# A nanobody against a Streptomycetaceae calcium binding protein

A glutamate projects from a helix of the target, a calcium binding protein from Streptomycetaceae, at the spot where the starting nanobody's CDR1 and CDR3 loops meet. All structures and binding outcomes here are computational judgements, not measurements.

Target: MRALGRAELEALIAEATVDAYGEDEELTGLFTMIEESLAVPFGTTVLGVEVIVRGVDLAQDGRIVALCSRGTARQRIGILELPMPTPAPDGVEWIEAYRHWSR

Starting binder: QLQLVESGGGLVQPGGSLRLSCEASGFTSGIRNMGWYRQAPGKQRELVAYINRSDDTEYADSVKGRFTISRDNAKNTVYLQMNSLRPEDTAIYYCAKVYSGSFSPPRYYWGKGTPVTVSS

Predicted structure:
């Protein structure tokens, strides 16, 4: 996926935060778009280790996390810290919207 | 920008039919989760019909068997076919894009509405 321009990211954020009041509702709006749109499962490499991303969740600390696995091991990794594979899965534009929103 | 445009409302006699259309534009997520809602004077807005991304549908009990929601992804349009109309169906009908996730109540983007009057 090519890098999204500022106008494109702002349009995605505007859609994700429709009918949202305050930062908490905006966060859950962005989470909803990621949950709905991100094509899972997909594989990626984190620090040289291959993992499978099976979904996303909203952590108690207010971060959106990827639900990652390697065999029977499970780990939650912040979605903004997760490297995307090439080609990227469908729906990564909403991760970029969340990154932009969180800055 | 985001837009939902309803059409097809009007005045109709009891027992008649109308077809409402809702054309969407500007939604990156498309028309995956859409609903028709209605609001009569002095009443709360209520669900009439809903269609999800998998073409599963849900209807208010009062309209089951009479109303049908459908979607045309190529035209970015959702329809509500309303048959056997009754005076109690009189309301402003709103198209909505519904955003629903695991941890929150639904959020809505509302159209402007199209009035429907069923009267002798």
């Amino acid at each position: 996926m090519r890098a999204l321009g500022r106008a494109e990211l702002e349009a995605l954020i505007a859609e994700a935060t429709v009918d949202a009041y305050g930062e908490d509702e905006e966060l859950t709006g962005l989470f909803t778009m990621i949950e709905e749109s991100l094509a899972v499962p997909f594989g990626t490499t984190v620090l040289g280790v291959e993992v499978i991303v099976r979904g996303v969740d909203l952590a108690q600390d207010g971060r959106i996390v990827a639900l990652c696995s390697r065999g029977t091991a499970r780990q939650r990794i912040g979605i903004l810290e997760l490297p995307m594979p090439t080609p990227a899965p469908d729906g990564v534009e909403w991760i970029e919207a969340y990154r932009h929103w969180s800055r | 920008q985001l837009q939902l445009v309803e059409s097809g409302g009007g005045l109709v006699q009891p027992g008649g039919s109308l077809r409402l259309s809702c054309e969407a534009s500007g939604f990156t997520s498309g028309i995956r989760n859409m609903g028709w809602y209605r609001q009569a004077p002095g009443k709360q807005r209520e669900l009439v019909a809903y269609i999800n991304r998998s073409d599963d549908t849900e209807y208010a009990d009062s309209v089951k068997g009479r109303f049908t929601i459908s979607r045309d992804n190529a035209k970015n349009t959702v329809y509500l076919q309303m048959n056997s109309l009754r005076p109690e169906d009189t309301a402003i009908y709103y198209c909505a894009k519904v955003y629903s996730g695991s941890f929150s109540p639904p959020r809505y983007y509302w159209g402007k509405g199209t009035p429907v009057t069923v009267s002798s």

Numbering is sequential along each chain and follows no antibody scheme. That glutamate is target Glu15, and the site also includes acidic Asp19, Glu35, Glu36 and Asp57 among hydrophobic residues. Each design modifies the running best, initially the starting binder, and its changes are carried forward only if predicted binding improves.

## CDR3 and CDR2 on the acidic surface

Is R107P, in CDR3, an improvement or a regression? A large predicted regression. Binder Arg107 hydrogen-bonds to the backbone of target Ala16 and Val18 and rests against Asp19. With proline, the binder cannot be placed reliably, plausibly because proline has neither arginine's reach nor its hydrogen-bond donors.

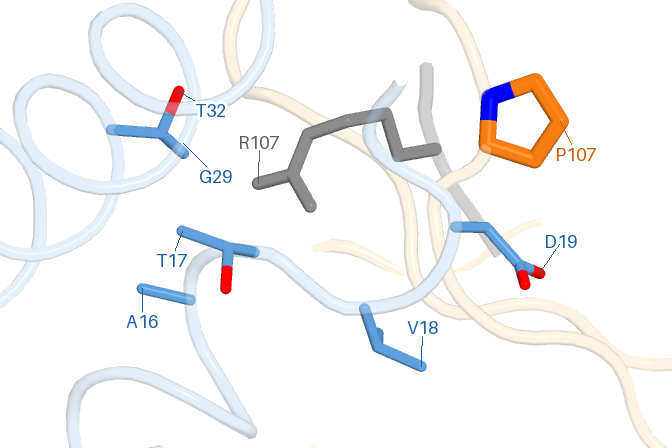
R107P near target Ala16, Val18 and Asp19, with the old side chain gray, the new one orange and target residues blue. Throughout, dashed lines are the polar contacts of just the one model drawn; the text goes by what most predictions agree on, which may be fewer bonds.

If R53K+F103K were made, would binding suffer? No, it is predicted to improve, and this becomes the running best. In CDR2, Lys53 keeps the hydrogen bond to target Glu36's backbone but gives up arginine's salt bridge and packing. In CDR3, Lys103 lies against target Phe31 and Leu58, as phenylalanine does, and adds a salt bridge to Asp57. Binder Ser29 loses its backbone bond to target Glu15. Neither change can be credited alone.

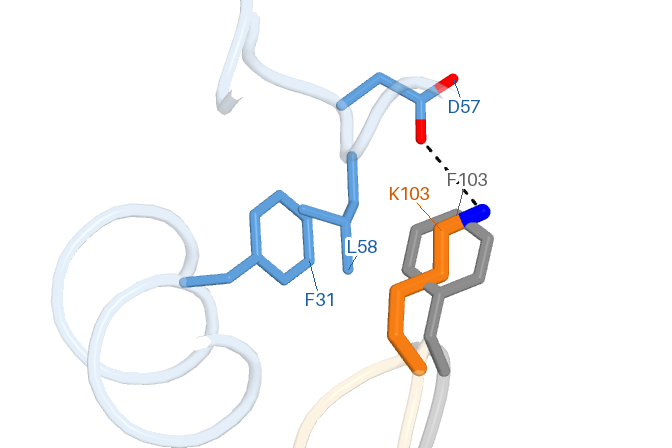
F103K beside target Phe31, Asp57 and Leu58.

Which way does K103R move binding? Neither way, by prediction, so lysine stays. Both long, positive side chains pair with target Asp57 and touch Phe31 and Leu58, apparently doing the same job.

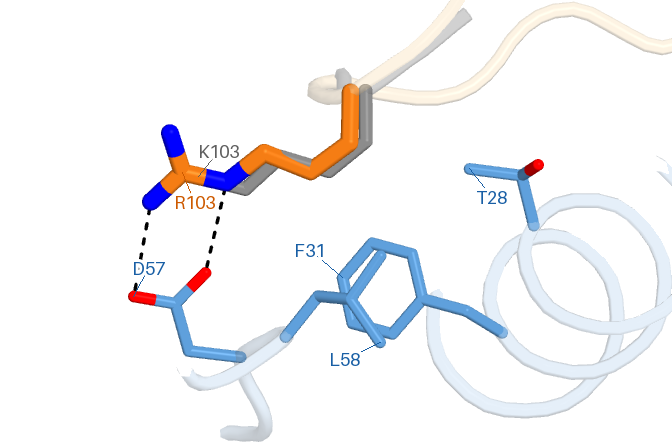
K103R beside target Phe31, Asp57 and Leu58.

Would swapping in K97I+R107T be an upgrade? No, a steep computed downgrade. Binder Lys97 only grazes target Glu15, whereas Arg107 bonds to the target's backbone; neither replacement holds a lasting contact. Binder Thr28 and Ser29 also lose hydrogen bonds to Glu15. New links from binder Arg32 to target Glu15 and binder Ser100 to target Glu36 apparently cannot compensate.

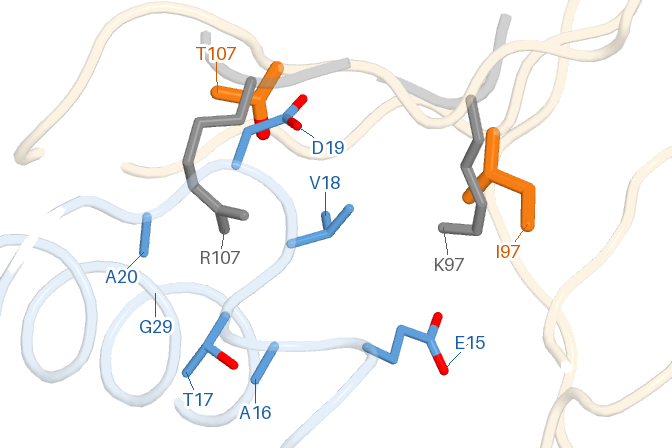
K97I+R107T near target Glu15, Ala16, Val18 and Asp19.

## Along the CDR3 loop

How does S100T+S102N affect recognition of the target? Predicted recognition suffers badly. Binder position 100 skims target Thr32 either way. Asn102 touches and hydrogen-bonds to target Glu35 but lacks Ser102's backbone bond to it. Binder Leu2 and Lys103 also slip off target Glu15 and Leu58, respectively. The larger side chains may distort the loop.

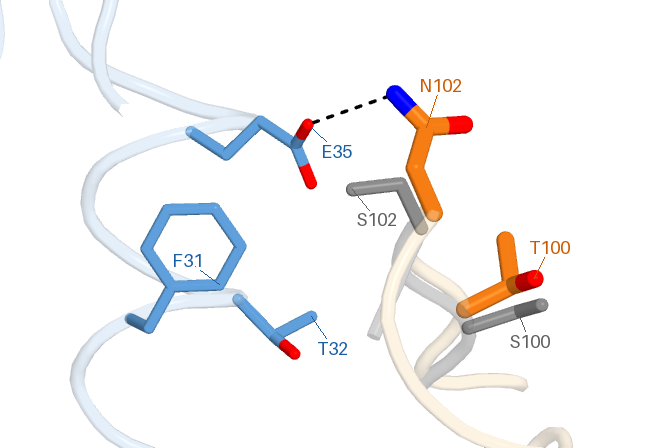
S100T+S102N near target Phe31, Thr32 and Glu35.

Does R107V improve on the running best or fall behind it? It falls far behind in predicted binding, and no dependable pose emerges. Valine's short, nonpolar side chain cannot reproduce arginine's bonds to target Ala16 and Val18, suggesting that the earlier result involves more than proline's rigidity.

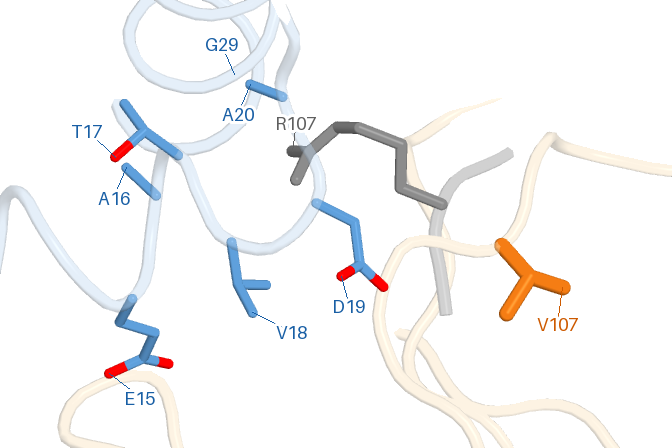
R107V near target Ala16, Val18 and Asp19.

Would binding suffer under G101L+S102N? Yes, severely, according to the prediction. Binder Gly101 sits at the fringe of target Thr32 and Glu35, and Ser102 bonds to Glu35. The new design has no trustworthy placement, so crowding and disrupted hydrogen bonding are only possibilities.

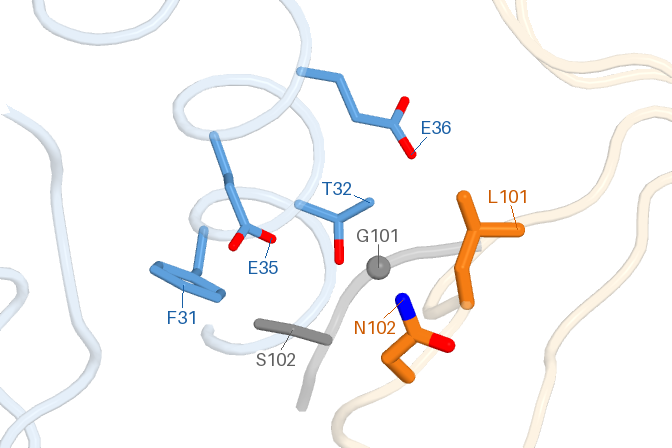
G101L+S102N near target Thr32 and Glu35.

In which direction does G101A+K103R take binding? Downward: modelled binding deteriorates. Ala101 gains packing against target Phe31 and Thr32, while Arg103 keeps the salt bridge to target Asp57 but leaves Leu58. Since K103R alone is neutral, suspicion falls on alanine. The loop may need a backbone shape that glycine adopts more easily.

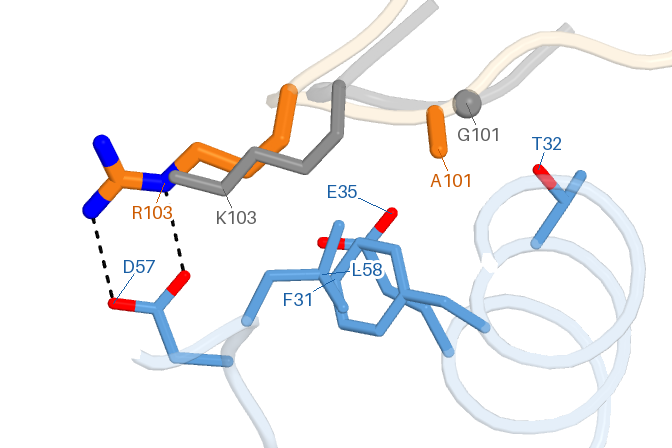
G101A+K103R near target Phe31, Thr32, Asp57 and Leu58.

## Around target Glu15 and Val18

Suppose S29D+Y109G were swapped in: is that an upgrade? No, a major predicted downgrade, with no reliable pose. In CDR1, Ser29 hydrogen-bonds to target Glu15, which aspartate would probably repel. In CDR3, glycine removes the ring that Tyr109 lays against target Val18. Either change could be responsible.

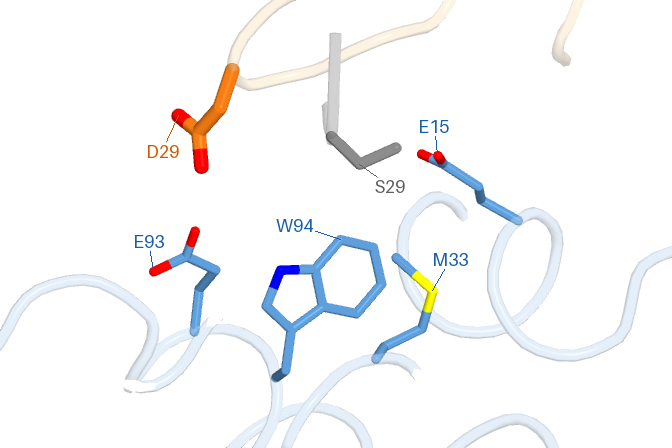
S29D laid onto the earlier design's pose, near target Glu15, Met33 and Trp94.

What does S29M do to recognition? Recognition is expected to suffer greatly. Methionine lacks serine's hydroxyl for bonding to target Glu15 and finds no stable partner. Binder Thr28 also loses its hold on target Leu12, Glu15 and Trp94. Binder Leu2, Arg32 and Lys97 gain contacts, but these seem a poor substitute for a closely seated CDR1.

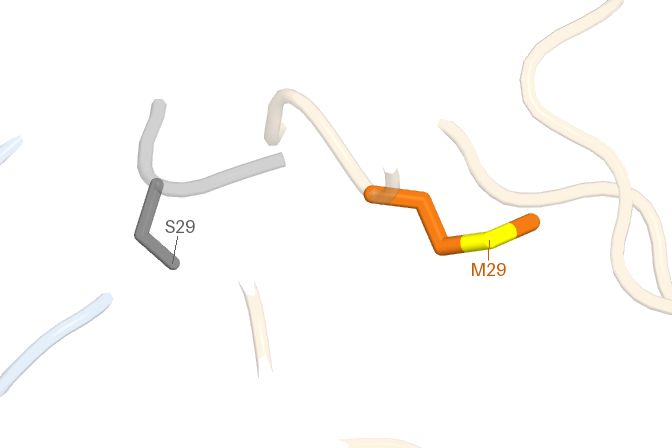
S29M, with the old binder laid onto the new pose and no target residue near enough to draw.

Is Y109H a step forward or back? A long step back in computed binding. Histidine still touches target Val18, as tyrosine does, while binder Arg32 loses a hydrogen bond to target Ser37. These contacts do not readily explain so large a drop.

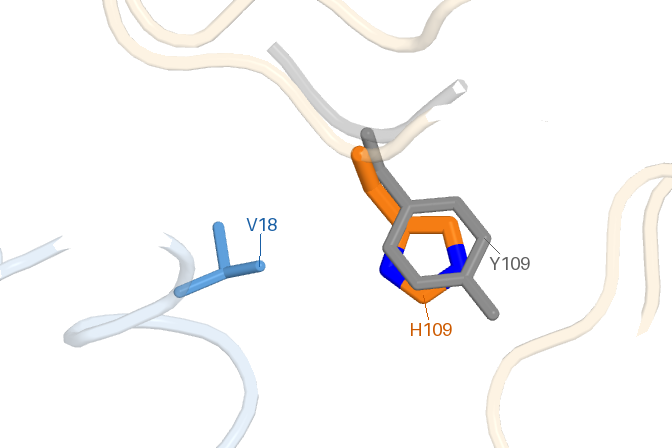
Y109H beside target Val18.

If S29W+K53T were made, would binding weaken? Yes, it is predicted to weaken sharply, leaving the binder's position uncertain. Tryptophan may not fit where Ser29 bonds to target Glu15, and threonine may be too short for Lys53's bond to target Glu36's backbone. Their effects cannot be separated.

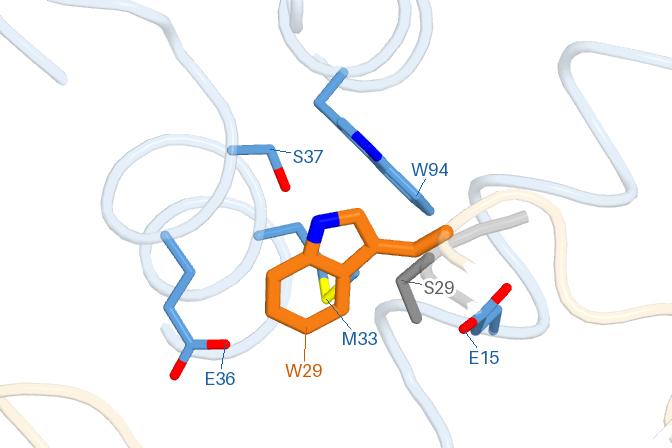
S29W near target Glu15, Met33 and Trp94.

Which way does binding go with T28P, in CDR1? Upward: predicted binding improves, making this the running best. Proline keeps threonine's packing against target Leu12 and Trp94 and extends it to Ala11 and Glu15. Binder position 28 loses its backbone bond to Glu15, but Ser29 regains its own. The nonpolar ring probably suits this hydrophobic patch and may steady the loop.

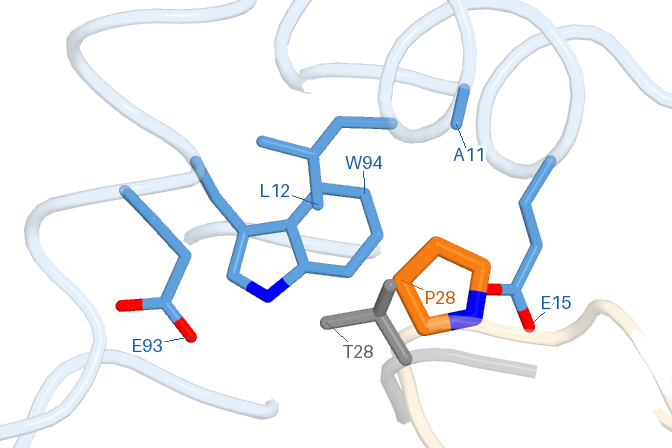
T28P among target Ala11, Leu12, Glu15 and Trp94.

## CDR3 and its CDR1 neighbours

Would K103Y be an upgrade? More of a wash, by prediction, so lysine stays. In the running best, Lys103 touches target Phe31 and pairs with Asp57. Tyrosine trades that salt bridge for a hydrogen bond and covers both Phe31 and Leu58, apparently an even exchange.

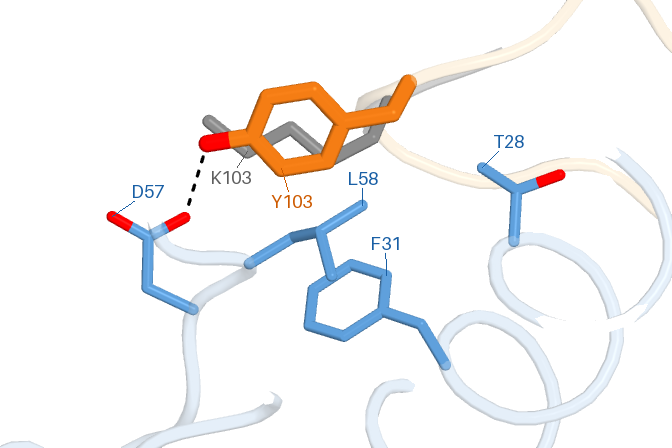
K103Y beside target Phe31, Asp57 and Leu58.

How well does the binder recognise its target after R32Y+Y99K? Far less well, as modelled, with no credible pose. Binder Arg32 bonds to target Ser37, while Tyr99 bonds to target Glu15 and lies against it and Met33. Lysine's charge might suit an acidic site, but its flexible chain probably cannot fill the ring's space. R32Y may contribute too.

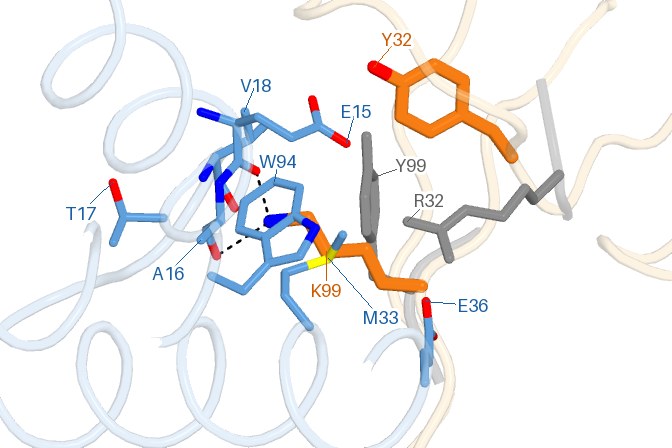
R32Y+Y99K near target Glu15, Met33 and Glu36.

Is G101Y an improvement or a regression? A predicted regression. Glycine merely brushes target Thr32 and Glu35, whereas tyrosine presses against target Thr28 and Phe31. As with alanine, extra contact brings no net benefit, again suggesting that glycine's backbone freedom matters.

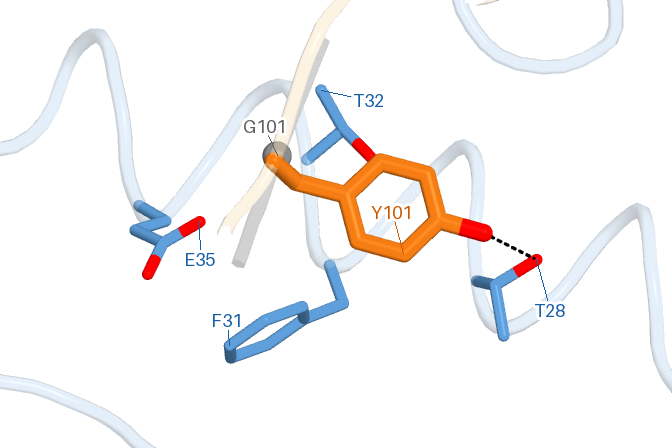
G101Y near target Thr28, Phe31, Thr32 and Glu35.

Would Y99G+S100V cost any binding? Yes, a great deal, by computation. Tyr99's contacts with target Glu15 and Met33 vanish and the binder shifts, leaving Gly99 faintly touching target Gly22 and Glu23, and Val100 grazing Glu23 instead of Thr32. Binder Pro28, Lys53 and Arg107 also lose contacts. Removing the ring is a plausible cause, though it is not isolated.

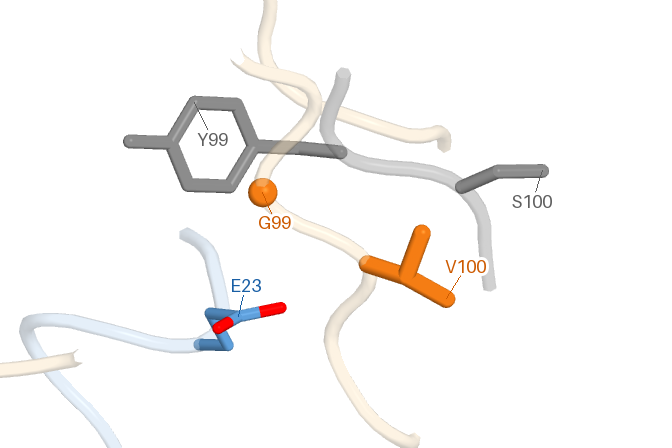
Y99G+S100V near target Glu23, with the old binder laid onto the new pose.

In which direction does F27R+Y99R send binding? Steeply downward in the prediction, with no settled placement. Both original rings lie against target Glu15. Arginines could in principle pair with it, so charge alone seems unable to replace their shape.

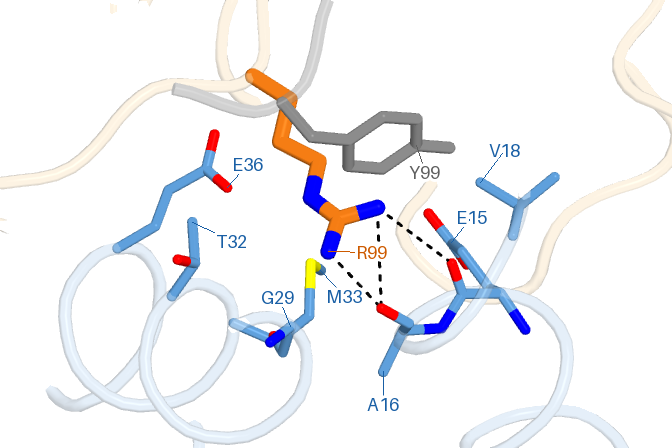
Y99R near target Glu15, Val18 and Met33.

Suppose K103F+S104G were swapped in: would binding gain? No, it is expected to hold level, and the running best stands. Phe103 forgoes the salt bridge to target Asp57 but touches Leu58 as well as Phe31. Binder Ser104 only skims target Thr28 and Thr32, and glycine skims just the former. The salt bridge therefore looks dispensable here.

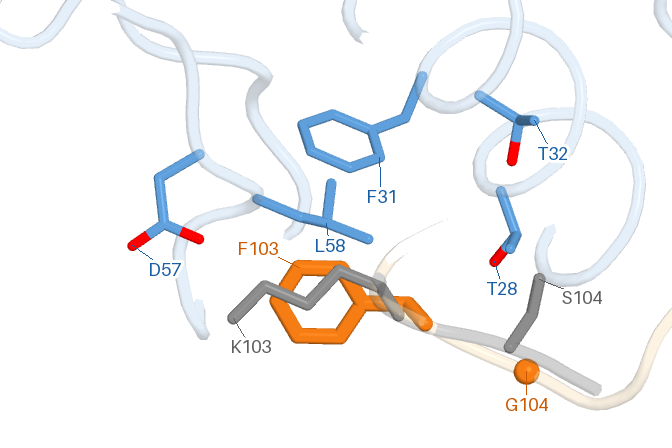
K103F+S104G near target Thr28, Phe31, Asp57 and Leu58.

## The whole interface

The best design overall carries T28P+R53K+F103K and is predicted to bind far better than the starting binder.

Final binder: QLQLVESGGGLVQPGGSLRLSCEASGFPSGIRNMGWYRQAPGKQRELVAYINKSDDTEYADSVKGRFTISRDNAKNTVYLQMNSLRPEDTAIYYCAKVYSGSKSPPRYYWGKGTPVTVSS

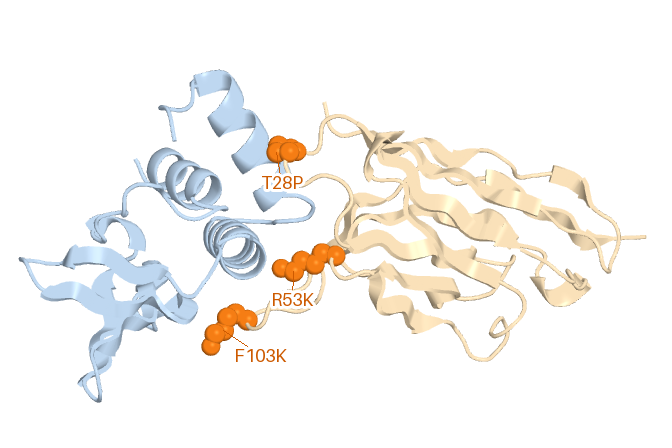
The final complex, with the target pale blue, the binder pale orange and the side chains of T28P+R53K+F103K as orange spheres.

Around target Glu15, the predictions favor a close fit: a small hydroxyl at binder Ser29, rings at Phe27 and Tyr99, and Pro28 against target Leu12 and Trp94. The evidence for those two aromatic rings comes only from paired changes. They also favor binder Arg107 reaching the backbone of target Ala16 and Val18, with binder Tyr109 against Val18.

Across the site, the favored binder keeps Gly101, offers Ser102 to target Glu35, and extends Lys53 to target Glu36's backbone. Binder position 103 is tolerant, accepting long positive or aromatic side chains that cover target Phe31.

The predictions argue against bulk at binder position 29, side chains at 101, and replacing Arg107 or Tyr109. Although this site is acidic, they favor keeping the rings around target Glu15 over trading them for positive charge.